A nanobody against a RES domain-containing protein from Flavobacterium

The surface this nanobody covers on its target, a RES domain-containing protein from Flavobacterium, combines helices and loops. One helical stretch presents aromatic and small polar side chains, another offers an isoleucine among charged residues, and nearby loops and the amino terminus complete the site.

Target sequence: MTSFKKSDLKYENQYVWKRDSGDGPYIGKIDRDRLDRNEGYEVLYFANSNLSSTSTVRDLHKFEDLIRELPSREVMKENIIKYIRDNW

Starting nanobody: QVQLQESGGGLVQPGGSLRLSCAASGFTIRYHAMYWVRQAPEKGLEWVSTILALLGLTYYKDSVKGRFTVSRDNAKNTLYLQMNSLKPEDAAQYYCATGAIRGDEVDLYRGQGTQVTVSS

Computed backbone of the complex, before any changes:
Amino acid sequence: MTSFKKSDLKYENQYVWKRDSGDGPYIGKIDRDRLDRNEGYEVLYFANSNLSSTSTVRDLHKFEDLIRELPSREVMKENIIKYIRDNW
Amino acid sequence: QVQLQESGGGLVQPGGSLRLSCAASGFTIRYHAMYWVRQAPEKGLEWVSTILALLGLTYYKDSVKGRFTVSRDNAKNTLYLQMNSLKPEDAAQYYCATGAIRGDEVDLYRGQGTQVTVSS
């Protein structure tokens, strides 16, 4: 199962890259209904969870661009993913 | 604490059906891509099926398309694999799995598995 990496992201150098402390495989605030679109680990996981294994880096960049079209107050993953689907 | 617990395996005849369940705890399956993988004796792990997080789109290995159906019940936090028209080559230990970030890679987190045996 191929997954995108930090270096695949179009806006890699613009995200905040915070790690939560801890030893588990789970980092960031990914198990919730809101997305911090400025947090690189959250965006990366969101993309990897919602794009197919056959998606290209170009598809990843389109995914990132569509997130950035939304007003900053739109934080709900469900609404963000509906926008992406509707404008894909 | 993240846990995945598979159940529903067993012995079936060729052409038979089984429904596997994967109860998840410690996380909310709605926000994660979920996978079914399997391992037969003397073989590595083989991807079987994917269900994406919020969109719920499903994908299948070619050899199981039309026979297997992945689904989930978000209210029960449970993933399912309906397996129809089972063949001897489907016999394996079946695992459900989810991704997690580990360094720069998404790593695979899986349960203990449930055995599917197909005998003629």

All structures and outcomes described here are computed, not measured. Residues are numbered sequentially along each chain, not by an antibody scheme, and belong to the nanobody unless marked as the target's. Each design is made from the best one so far, called the reference, and is compared with it.

The first design, A33G, removes a CDR1 methyl group that rests against target S49. Predicted stability is essentially unchanged, and the starting design remains the reference. Glycine only grazes the serine, which suggests that the methyl contact is worth little.

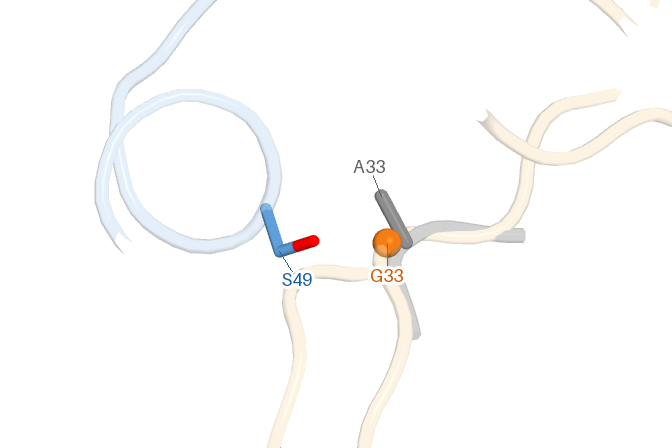
A33G beside target S49, with the old side chain in gray, the new one in orange and target residues in blue. These views use one predicted model apiece and draw its polar contacts as dashes; some don't hold up in repeat predictions, and the text doesn't count them.

Y35L+A53Y replaces a tyrosine lying against target M1 and a CDR2 alanine that touches target S49 and shares a backbone hydrogen bond with it. The pair is predicted to destabilize the complex severely. No reliable binding arrangement emerges. A tyrosine may be too bulky where the backbones meet, but either mutation could be responsible.

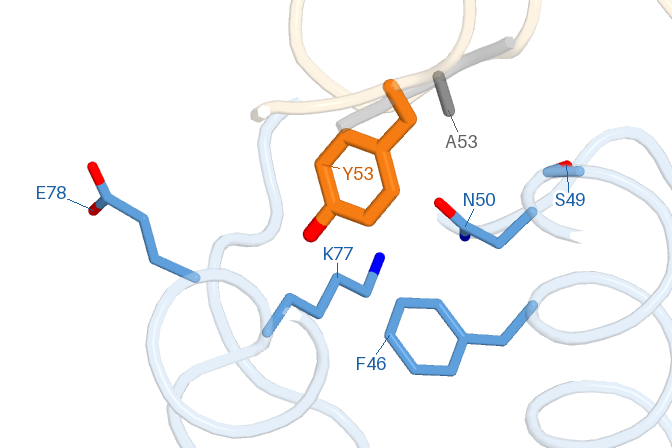
A53Y among target F46, S49, N50, K77 and E78.

In L55Q+V106N, amides replace a leucine that contacts target I81 and R85 and a valine that contacts target S3. This is expected to hurt greatly. The nanobody can no longer be placed with confidence, perhaps because one or both sites need nonpolar packing.

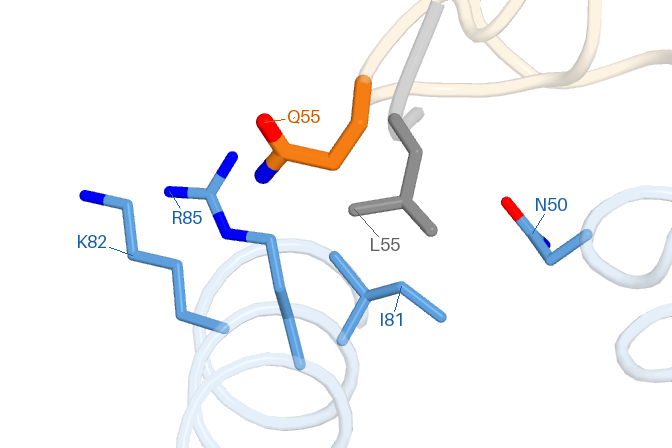
L55Q laid onto the reference pose, near target N50, I81, K82 and R85.

L57T+E105D alters two peripheral residues: L57 in CDR2 has no lasting contact with the target, and E105 in CDR3 just brushes target K5. Together the mutations are predicted to stabilize the complex, and this design becomes the reference. Neither new residue holds a steady contact, so the interface does not explain the gain or show which mutation supplies it.

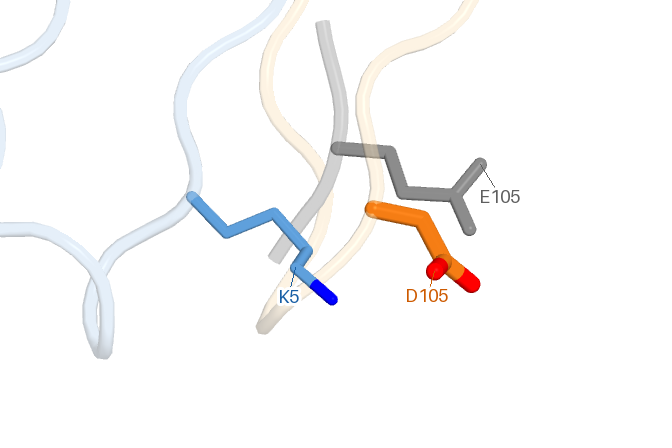
E105D with target K5.

Y35S+G103T takes away the ring next to target M1 and adds a side chain to a CDR3 glycine in faint contact with target R19 and Y41. A large destabilization is predicted, with no dependable pose. Loss of the ring or reduced loop flexibility could each account for it.

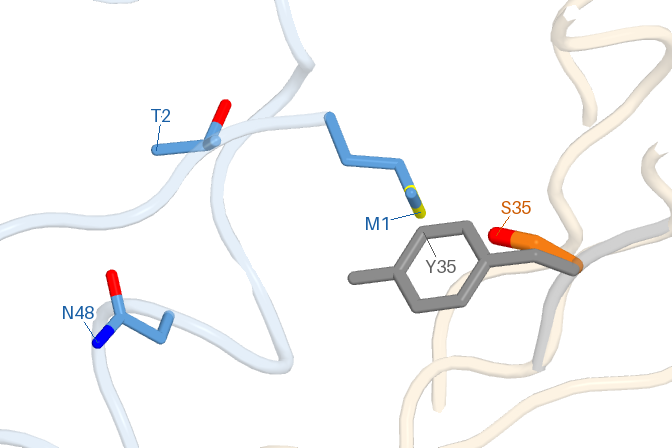
Y35S laid onto the reference pose, near target M1, T2 and N48.

L55E+R102Y changes the leucine that in this reference lies along target I81, K82 and R85, together with an arginine that skims target D23. The combination is expected to hurt badly, and its binding geometry is uncertain. Glutamate might seem suited to basic neighbors, but the nonpolar stems of lysine and arginine can also serve as a packing surface for leucine. The second mutation keeps this reading tentative.

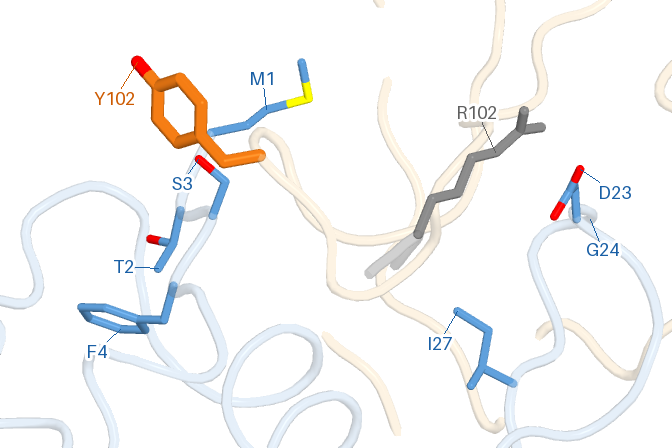
R102Y laid onto the reference pose, with target M1 to F4, D23, G24 and I27.

A53G trims the alanine that meets target S49 through both packing and a backbone hydrogen bond. It is predicted to destabilize the complex. The bond survives, but the packing goes. Neighboring L54 trades target F46 for target E78 and gains a backbone hydrogen bond to target N50. The methyl group probably helps seat this part of CDR2.

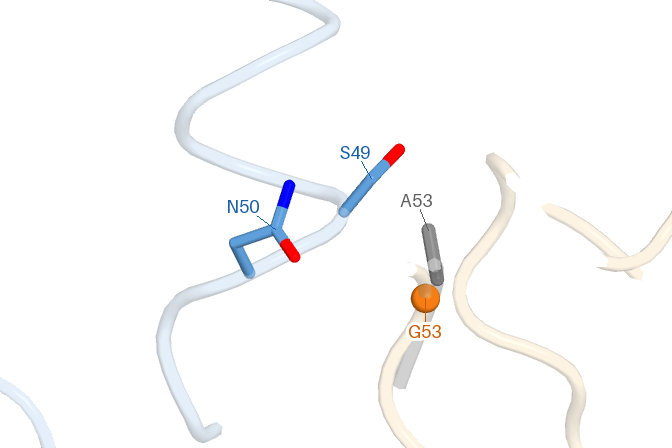
A53G beside target S49 and N50.

G26E puts an acid in place of a CDR1 glycine that scarcely reaches target D31. The mutation is expected to hurt substantially. Glutamate makes the same marginal contact, so the contacts give no clear cause. Repulsion from the aspartate or a loop shape that requires glycine are both possible.

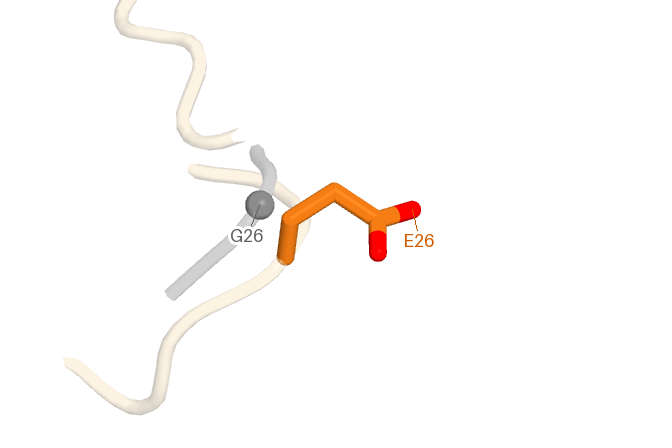
G26E, with no target residue close enough to be drawn.

L52M exchanges a branched CDR2 side chain, set against target N50 and L51, for a longer, unbranched one. The predicted effect is destabilizing. Methionine keeps both contacts and even adds target S49. Its flexibility may cost more than the extra contact returns.

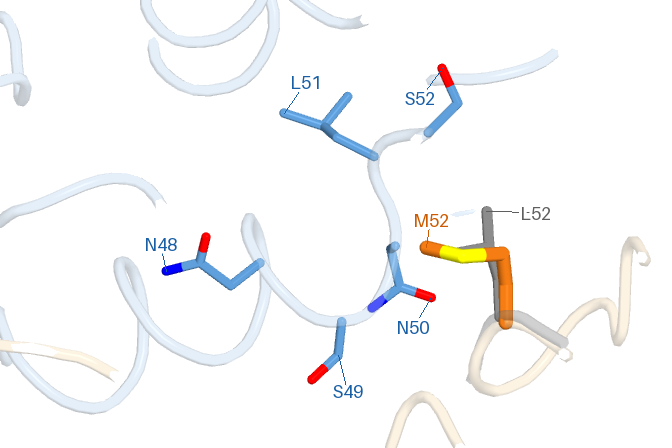
L52M along target residues N48 to S52.

L54V+V106L shortens the leucine nestled among target F46, K77 and I81 and lengthens the valine beside target S3. The complex is predicted to be strongly destabilized, and no trustworthy pose is found. Valine may fail to span the gap between the target's helices, although the change at position 106 could matter as well.

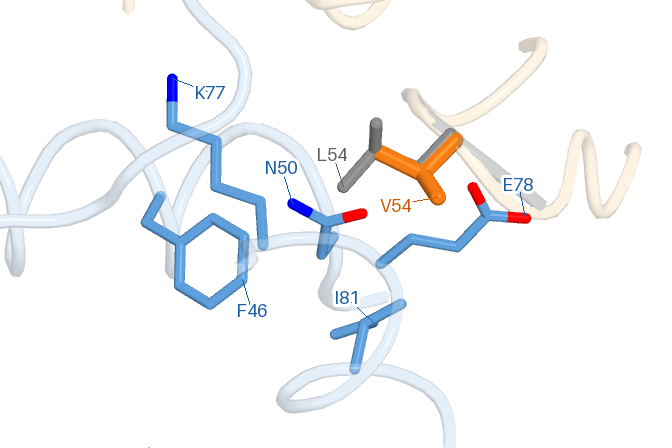
L54V laid onto the reference pose, among target F46, N50, K77, E78 and I81.

Y109W enlarges the CDR3 ring that leans on target P25. This single mutation is expected to hurt severely. With no reliable pose, its new contacts are unknown. The indole may be too large to fit beside this target loop.

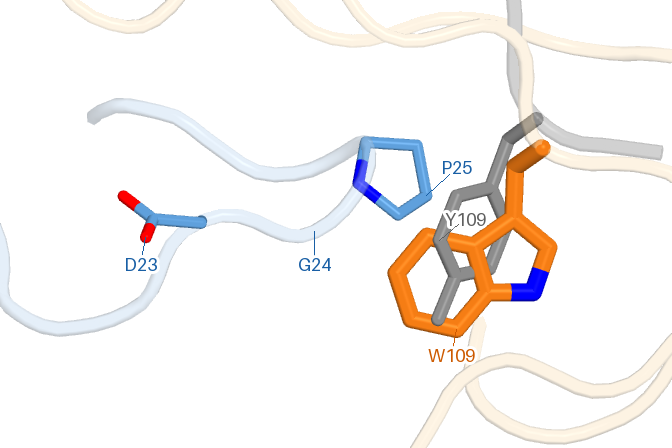
Y109W laid onto the reference pose, near target D23, G24 and P25.

I101L moves the branch point of a CDR3 side chain tucked among target I27, Y41, L44 and Y45. The prediction is a sharp destabilization of the complex. The nanobody shifts, leucine finds no steady partner, and Y31 loses a hydrogen bond to target D33. Since the two side chains are similarly hydrophobic, shape or backbone preference seems to be decisive.

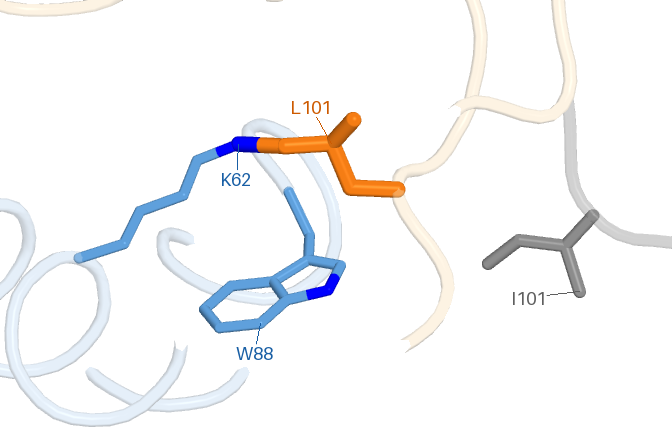
I101L with the reference nanobody laid onto the new pose, showing target K62 and W88.

G99M adds a long side chain to a CDR3 glycine whose backbone hydrogen-bonds to target Y45. It is expected neither to help nor to hurt appreciably, and is not kept. Methionine preserves the bond and lies against target Y45 and N48. Elsewhere, Y109 gains target I27 while L52 loses target N50, among other exchanges, so gains and losses may cancel.

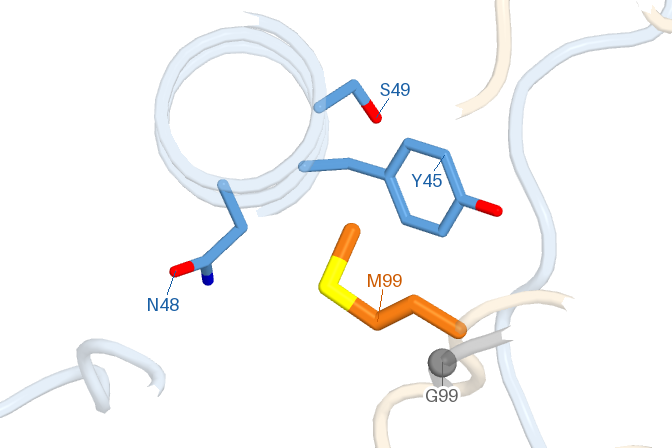
G99M beside target Y45, N48 and S49.

G99N gives the same glycine, with its backbone bond to target Y45, a short amide side chain. The mutation is expected to help and is carried into the reference. Asparagine retains the bond, rests against target Y45 and adds a hydrogen bond to the backbone of target N48. W47 also gains contact with target M1, and I101 with target Y26. Because methionine adds packing here without benefit, the new hydrogen bond is the likelier source of the gain.

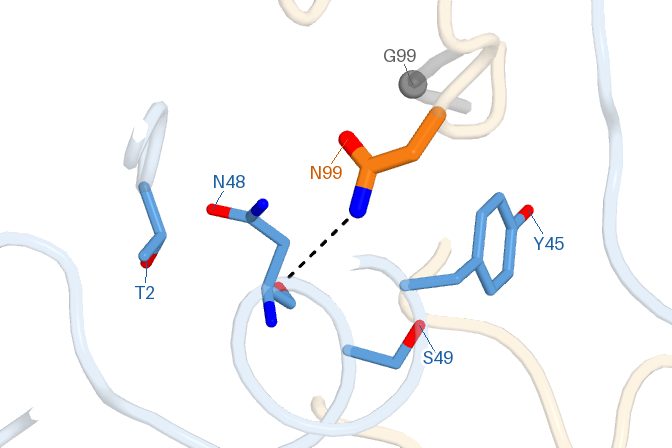
G99N with target T2, Y45, N48 and S49.

I101N+Y109V changes two CDR3 residues. In the reference, I101 pairs its backbone with target Y26 and sits among target Y26, Y41, L44 and Y45, while Y109 touches target I27. The design is predicted to destabilize the complex greatly, leaving no well-defined pose. An amide probably suits that nonpolar cluster poorly, though losing the ring at position 109 may contribute.

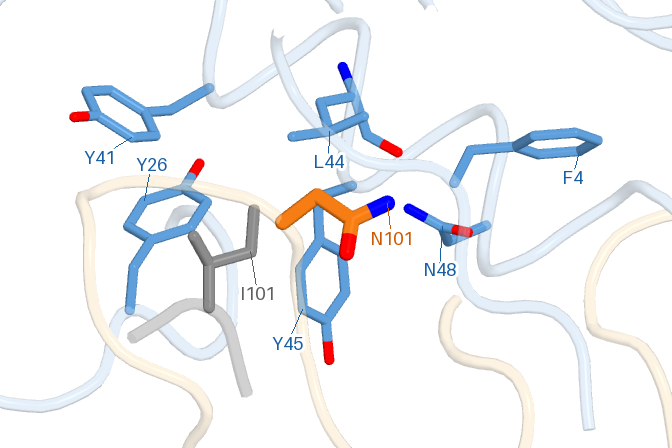
I101N laid onto the reference pose, among target F4, Y26, Y41, L44, Y45 and N48.

A33L enlarges the alanine next to target S49. This is expected to hurt. Leucine still contacts only that serine, while F27 picks up target I27 and H32 picks up target I30 and D31. Since glycine is tolerated here, the likely problem is extra bulk nudging CDR1 into a less favorable arrangement.

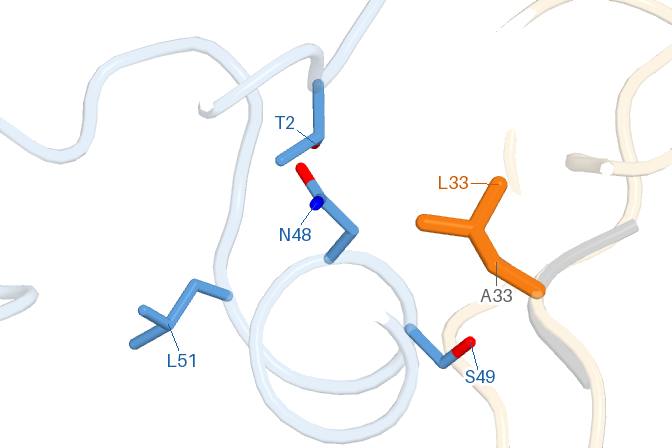
A33L near target T2, N48, S49 and L51.

The best design overall carries L57T+G99N+E105D. Its interface is modelled with confidence, and together these mutations are predicted to stabilize the complex greatly relative to the start.

Final nanobody: QVQLQESGGGLVQPGGSLRLSCAASGFTIRYHAMYWVRQAPEKGLEWVSTILALLGTTYYKDSVKGRFTVSRDNAKNTLYLQMNSLKPEDAAQYYCATNAIRGDDVDLYRGQGTQVTVSS

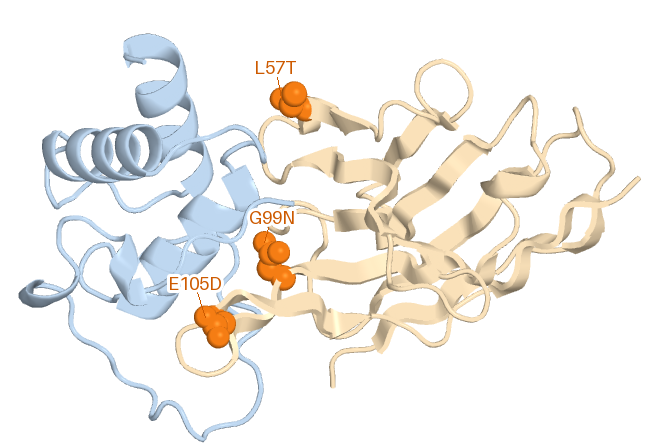
The whole final complex, with the target in pale blue, the nanobody in pale orange and the side chains changed by L57T+G99N+E105D as orange spheres.

Against this target, the predictions favor a CDR3 fitted closely around target Y45. Isoleucine at position 101 occupies the cluster of target Y26, Y41, L44 and Y45, asparagine at 99 reaches the backbone of target N48, and tyrosine at 109 meets the loop at target I27. In CDR2 they favor alanine at 53, paired backbone to backbone with target S49, and leucine at 52. Leucines at 54 and 55 around target I81, and tyrosine at 35 against target M1, also appear worth keeping, though that evidence comes only from paired mutations. Threonine at 57 and aspartate at 105 are favored as a pair, for no evident structural reason. The salt bridge from R30 to target E78 and the hydrogen bond from H32 to target Y45 appear in both the starting and final models but are untested.

The predictions argue against extra bulk at positions 33 and 109, glutamate at 26, glycine at 53 and, less certainly, polar residues at 55 and 101. They also disfavor seemingly conservative exchanges such as I101L and L52M: on this surface, side-chain shape and a well-placed hydrogen bond appear to count for more than added contact.